The target is signal peptidase I from Bacillales, or possibly one domain of it, an enzyme that removes signal peptides from exported proteins. The site combines a helical face, a group of mostly hydrophobic strand residues and nearby polar loops.

Target sequence: MPANLTACYLIKEVIRKQGWVELPAEGTSMYPLIKQGNICRFVPCEAMKLKKGEIILFHTLSGSLVAHRLLSVESLNEQVTYRLKGDTNFGADEPVGQEQLIGKLTSINKGKYRIKLPSLSVHVWSQMILLFPILTVFLRAYLNRRCPNEIYTSSEKN

Starting binder, a 92-residue minibinder: QYLEEYRKKNKEAYDGYEGGFHFSDEALEFLEKMREFLKKKYPGNPEELEEKTLEYFKKFLKLLHFGFSKDPEEREKRRELFEELYEEAKKQ

The target's helical face includes Ala7, Leu10, Ile11 and Val14, and its strands present Glu22 to Ala25, Cys40, Phe42, Leu57 and Leu65 to Ala67. The binder meets the site with its helices and two loops. All structures and effects here are computed by a structure prediction model, with nothing measured in the laboratory. Mutations are made in the binder, and each mutant is built on and compared with the running best, initially the starting binder.

## Mutant 1

L3E+A13E+G20N+H65R is predicted to improve binding. The binder settles into a new pose, where loop residue Asn20 keeps glycine's backbone hydrogen bond to target Glu26 and adds bonds to Ser29 and the backbones of Leu65 and Ala67. In helix 3, Arg65 trades histidine's backbone bond and packing at target Glu22 for a salt bridge to it. Binder Glu13 only grazes the target, and Glu3 has no lasting contact. The new polar pairings plausibly help, although no mutation is isolated. This mutant becomes the running best.

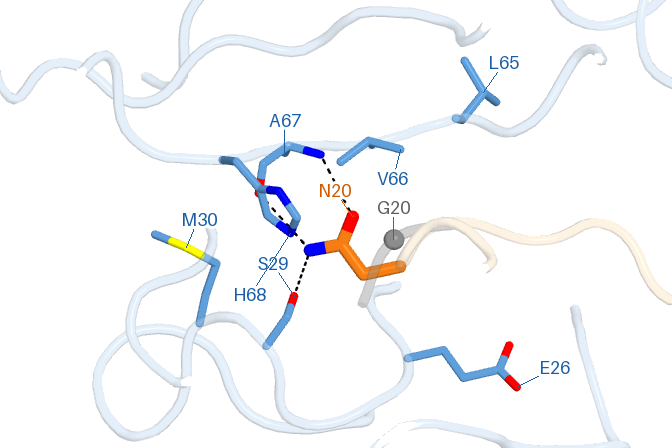
G20N near target Glu26, Ser29, Leu65 and Ala67, with the old side chain gray, the new one orange and target residues blue. Throughout, dashed lines are the polar contacts of just the one model drawn; a bond that most other predictions lack is treated as absent in the text.

## Mutant 2

With K9Q+H22S+F23Q+F68P, predicted binding is essentially unchanged. The pose moves, and loop residue 23 loses its packing against target Ala7, Ile11 and Leu65, while neighboring Ser22 gains hydrogen bonds to the backbone of that leucine. Binder Pro68 rests on target Glu26 instead of Pro24 and Gly37, and position 9 stays out of contact. Gains may offset losses, and the running best stands.

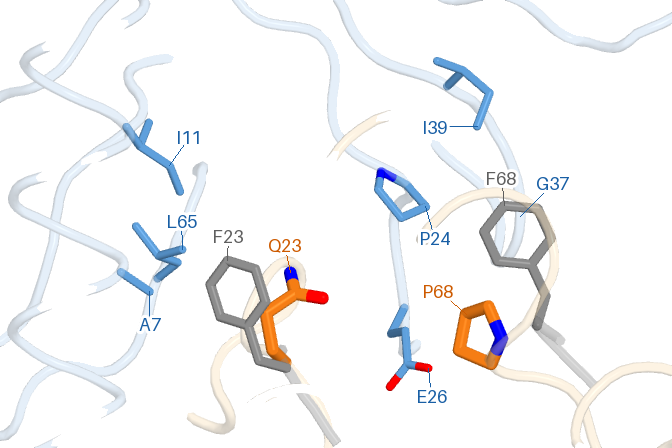
F68P and F23Q with target Ala7, Ile11, Pro24, Glu26 and Leu65.

## Mutant 3

Y2F+E13A+Y14N+K58Y weakens the modelled interaction and is not kept. In helix 1, Asn14 only brushes target Asn89, where tyrosine packed, Ala13 loses a marginal contact, and position 2 makes none. In helix 3, Tyr58 extends lysine's packing on target Val14 to Gln18 and Trp20. Losing the ring at binder position 14 may outweigh that gain, but the pose also shifts and the cause is unresolved.

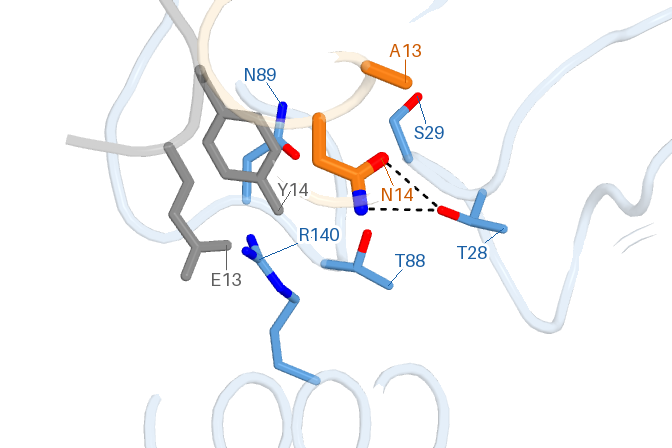
Y14N and E13A near target Thr28, Ser29, Asn89 and Arg140, with the old binder superimposed on the new pose.

## Mutant 4

F23S is predicted to impair binding severely and is discarded. The binder's phenylalanine spans target Ala7, Ile11 and Leu65, linking the helical face to a strand. Small, polar serine holds none of these contacts, and the binder moves. This hydrophobic packing appears important, though mutant 2 tolerates its loss, perhaps through compensation by its other mutations.

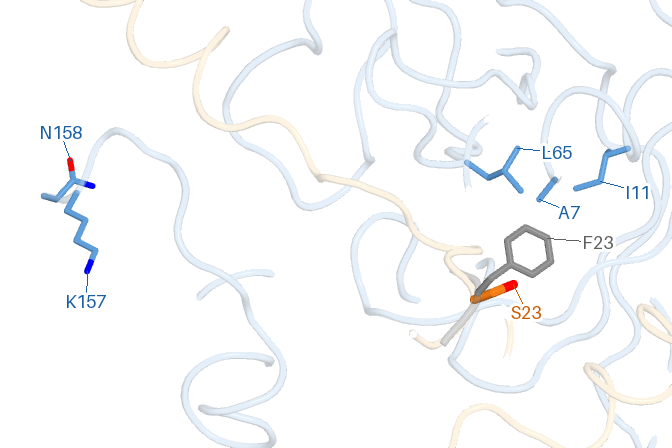
F23S with target Ala7, Ile11 and Leu65.

## Mutant 5

E13I makes no appreciable difference to predicted binding and is not retained. The glutamate in helix 1 lies at the fringe of target Phe90 and Arg140, and isoleucine makes no stable contact. Its charge seems dispensable in this pose.

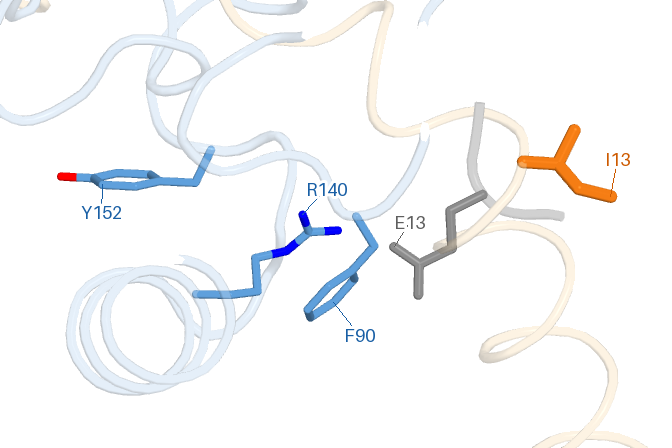
E13I near target Phe90, Arg140 and Tyr152.

## Mutant 6

After Y2W, the modelled interaction is about as strong as before. Neither ring at the start of helix 1 engages the target, so the extra bulk presumably has nothing to pack against. The running best stays.

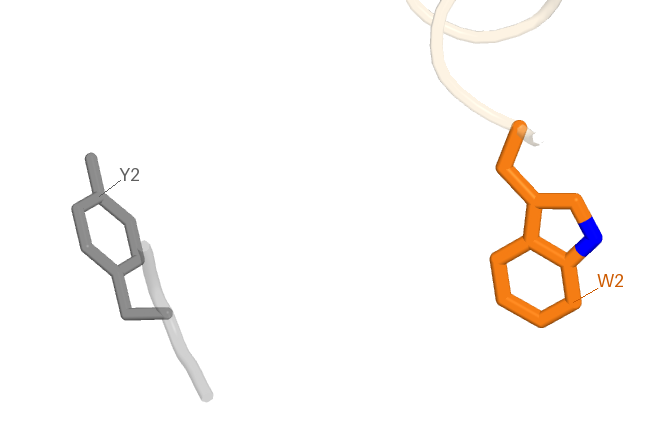
Y2W with the old binder superimposed on the new pose and no target residue close enough to draw.

## Mutant 7

F21N+F23W+L54V+L64V is predicted to diminish binding sharply and is dropped. Binder Phe21 fills a hydrophobic pocket lined by target Leu23, Pro24, Ala25, Cys40, Phe42, Leu57, Leu65 and Ala67. Polar asparagine gives up that packing and the backbone bond to target Leu65. Binder Trp23 misses the patch its predecessor covered, and the shorter valines in helix 3 barely reach target Glu13, Lys17 and Pro24. With the pose displaced and packing lost at all four positions, no single cause can be assigned.

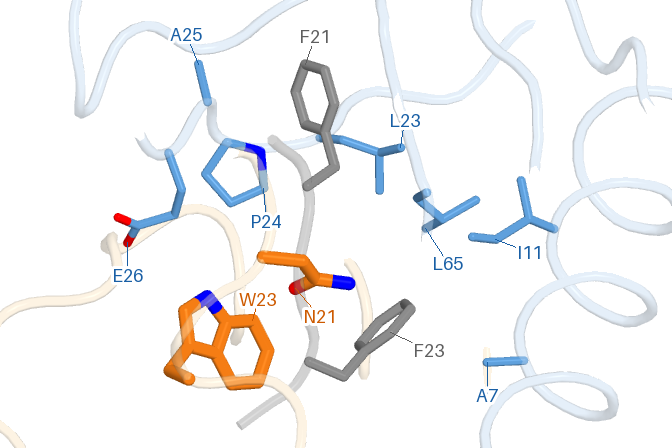
F21N and F23W with target Ala7, Ile11, Leu23, Pro24, Ala25 and Leu65.

## Mutant 8

Predicted binding is greatly reduced by N10S+A27G+F57I+R75P, which is set aside. In helix 3, Phe57 covers target Ala7, Leu10, Ile11 and Val14, whereas isoleucine reaches only Leu10 and Val14 in an altered pose. The other three positions had little or no contact, although glycine and proline can destabilize helices. The lost ring is a likely contributor.

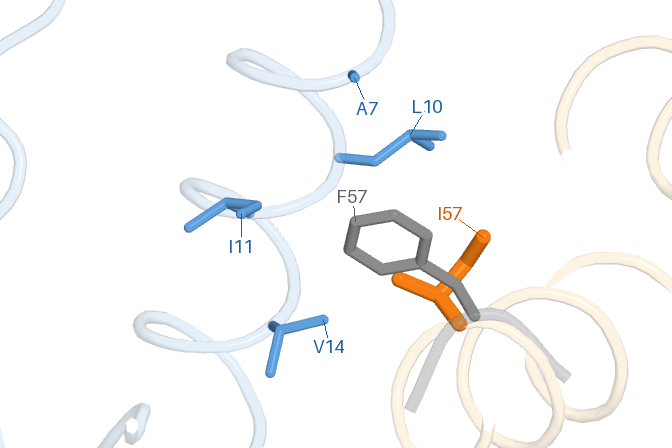
F57I against target Ala7, Leu10, Ile11 and Val14.

## Mutant 9

The modelled interaction gets much weaker with Y17S+E18Q+G19T+F21L, and the mutant is not kept. The binder repositions, its Ser17 hydrogen bonding to target Asn89 and its Thr19 to Ser29, Met30 and Ala67, while Gln18 makes only glancing contacts. Binder Leu21 keeps the backbone bond to target Leu65 but fills less of the pocket, losing packing on Pro24, Cys40, Leu65 and Ala67. The added hydrogen bonds may be unable to replace a well-fitted ring.

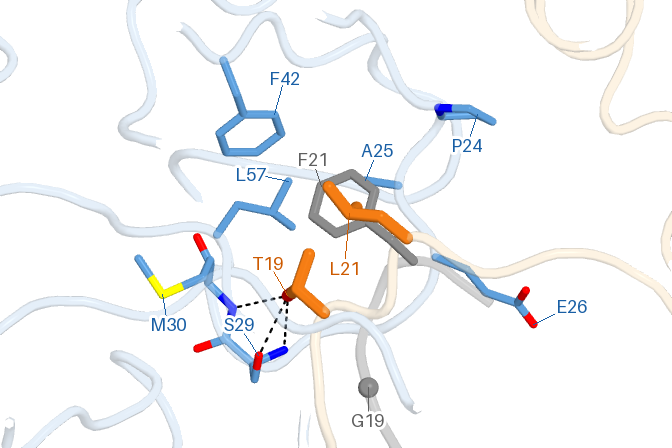
F21L and G19T with target Pro24, Ala25, Ser29, Met30, Phe42 and Leu57.

## Mutant 10

N10I+E13W+Y17N+R65F is predicted to impair binding markedly and is not carried forward. Binder Phe65 packs on target Glu22, Pro24 and Ile39 but cannot form arginine's salt bridge. Binder Trp13 gains packing on target Phe90, while positions 10 and 17 remain marginal or out of contact. A nonpolar ring beside an acidic residue may explain part of the loss.

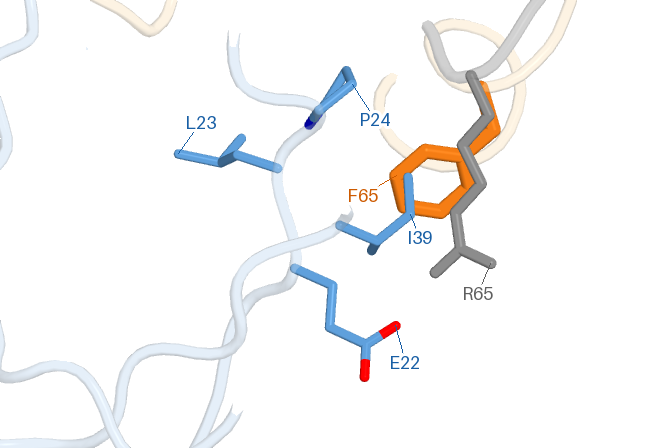
R65F with target Glu22, Pro24 and Ile39.

## Mutant 11

For Y14K+E18T+F23S+F68W, predicted binding falls steeply, so the running best remains. Binder Ser23 bonds to target Glu26 in place of the hydrophobic patch, and Lys14 and Trp68 lose the packing of the rings they replace. As the pose changes, binder Thr18 picks up bonds to target Ser29 and Ala67, while binder Asn20 loses its own to those residues and Glu26. F23S, damaging alone, could account for much of this.

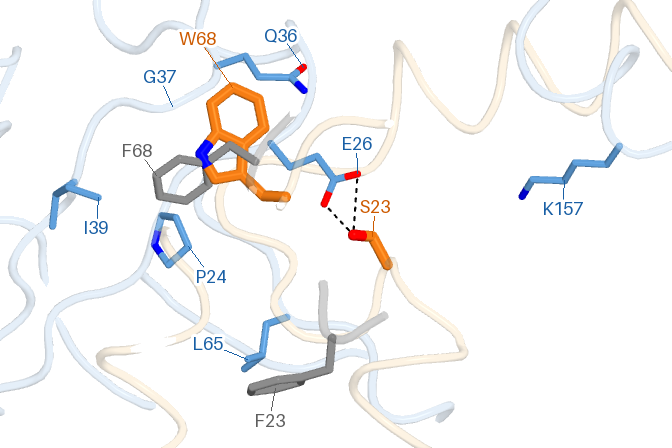
F68W and F23S near target Pro24, Glu26, Gln36, Gly37 and Leu65.

## Mutant 12

F57L makes the modelled interaction far weaker and is discarded. Like isoleucine in mutant 8, leucine retains target Leu10 and Val14 but loses Ala7 and Ile11. The binder shifts, and its Leu54 and Leu61 gain packing on the same target helix without rescuing the result. Hydrophobicity alone therefore seems insufficient, and this face appears to need the reach of the aromatic ring.

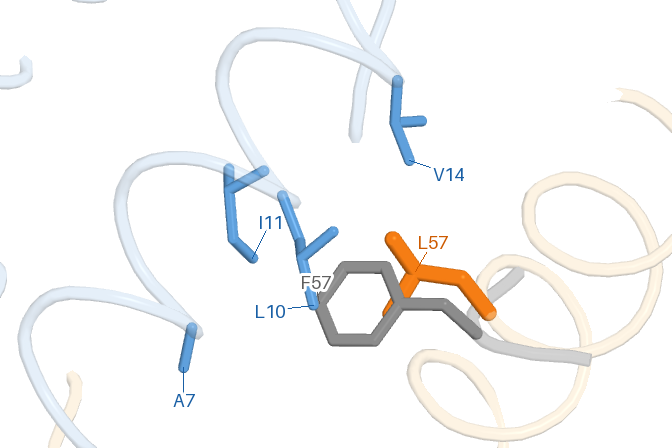
F57L against target Ala7, Leu10, Ile11 and Val14.

## Mutant 13

K70D leaves predicted binding at about the same level and is not adopted. The loop lysine rests on Glu156 near the target's C-terminus, whereas aspartate has no lasting contact. Despite a charge reversal and a change of pose, this peripheral contact seems to matter little.

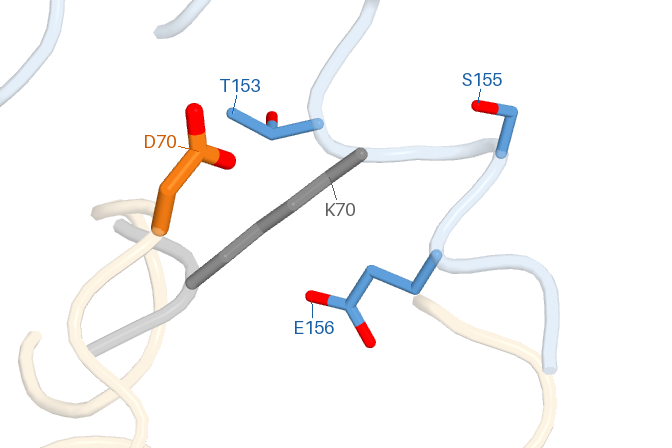
K70D near target Thr153, Ser155 and Glu156.

## Mutant 14

E13N+Y17E+F23H+R78L is predicted to diminish binding and is dropped. Binder His23 still packs on target Leu65 but no longer on Ala7 or Ile11. Positions 13 and 17 lose faint contacts, and position 78 has none either way. The more polar ring's partial coverage may be responsible, even though binder Asp15 gains contact with target Phe90 in the new pose.

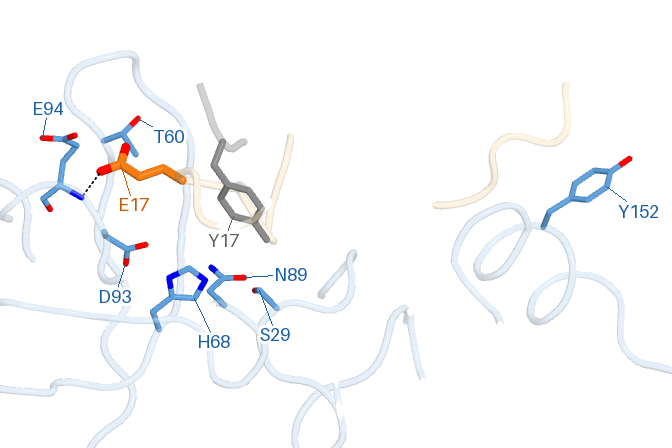
Y17E near target Ser29, His68, Asn89 and Tyr152.

## Mutant 15

With R65A, predicted binding is reduced, and arginine is kept. Alanine loses the salt bridge to target Glu22 and only grazes Ile39, while neighboring binder Leu64 loses its packing on target Pro24. This single mutation supports a role for a long, positive side chain here, consistent with mutants 1 and 10.

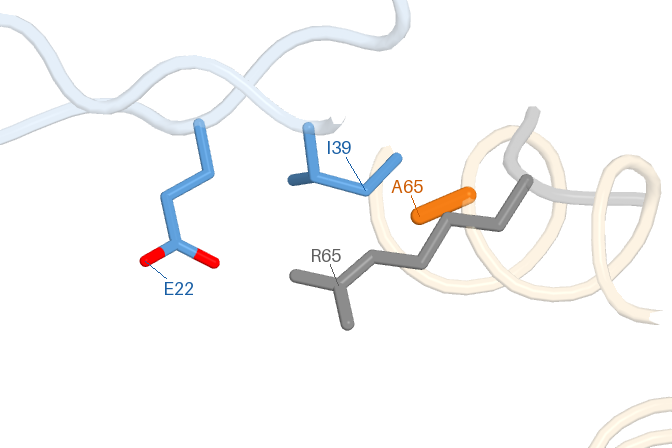
R65A with target Glu22 and Ile39.

## Mutant 16

Y17R has no clear effect on the modelled interaction, and the running best stands. The loop tyrosine skims target Ser29, Asn89 and Tyr152, and arginine skims Ile151 instead. Neither appears to contribute much.

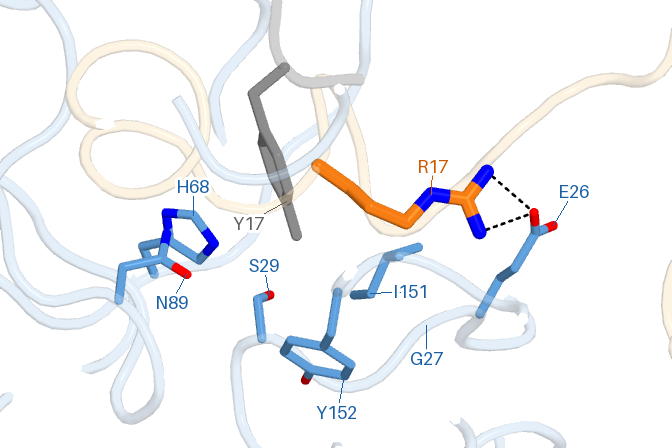
Y17R near target Ser29, Asn89, Ile151 and Tyr152.

## Mutant 17

Y6R+F23A+R35A+F68Y is predicted to impair binding heavily and is not kept. Binder Ala23 leaves the hydrophobic patch, Ala35 loses target Thr6, and position 6 stays out of contact. The pose moves, with helix 2 also losing packing on target Asn4 and Ala7. Binder Tyr68 adds a hydrogen bond to target Glu26, which apparently cannot offset these losses along the target helix.

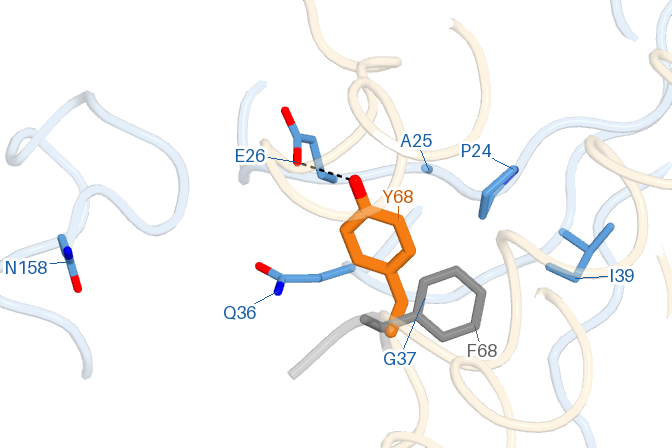
F68Y with target Pro24, Glu26, Gln36 and Gly37.

## Mutant 18

H22P is predicted to boost binding. Proline packs on target Glu26, which histidine only brushed, and in the adjusted pose binder Tyr14 packs on target Arg140 and binder Phe68 on Glu26. Proline restricts backbone motion, so it may also steady the loop between the binder's Phe21 and Phe23. This mutant becomes the running best.

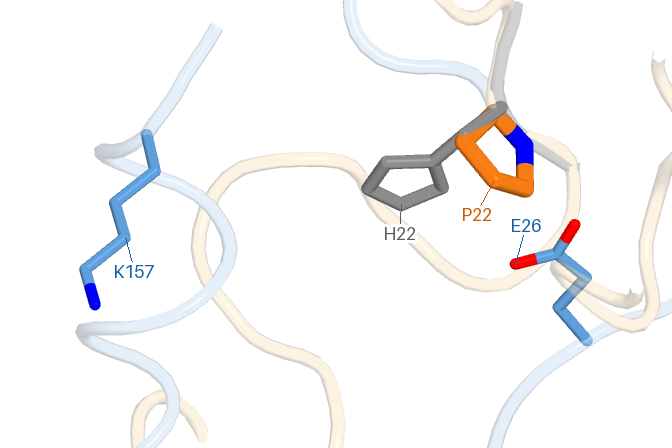
H22P with target Glu26 and Lys157.

## Final design

The best design overall carries L3E+A13E+G20N+H22P+H65R. Its interface is modelled with confidence, and it is predicted to bind better than the starting binder.

Final sequence: QYEEEYRKKNKEEYDGYEGNFPFSDEALEFLEKMREFLKKKYPGNPEELEEKTLEYFKKFLKLLRFGFSKDPEEREKRRELFEELYEEAKKQ

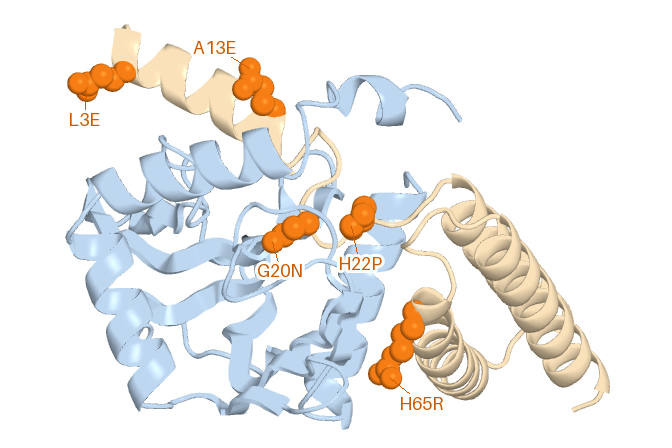
The whole final complex, with the target pale blue, the binder pale orange and side chains that differ from the start as orange spheres.

## What the predictions favor

The predictions favor three phenylalanines on the binder: Phe21 in the pocket among the target's strands, Phe23 across target Ala7, Ile11 and Leu65, and Phe57 on the target's helical face. Single mutations support positions 23 and 57, while the case for 21 rests on its contacts and on combined mutants. Around these rings, the preferred binder has proline at 22, a long positive side chain at 65 to pair with target Glu22, and, less certainly, asparagine at 20 to hydrogen bond with target Ser29 and nearby backbone.

Binder positions 2, 13, 17 and 70 tolerate the single mutations tried, although Glu13 does form a salt bridge with target Arg140 in the final model. The changes to avoid are smaller or more polar replacements for the three rings, even leucine at 57, and loss of the charge at 65. Extra hydrogen bonds or packing elsewhere seldom make up for them in these predictions.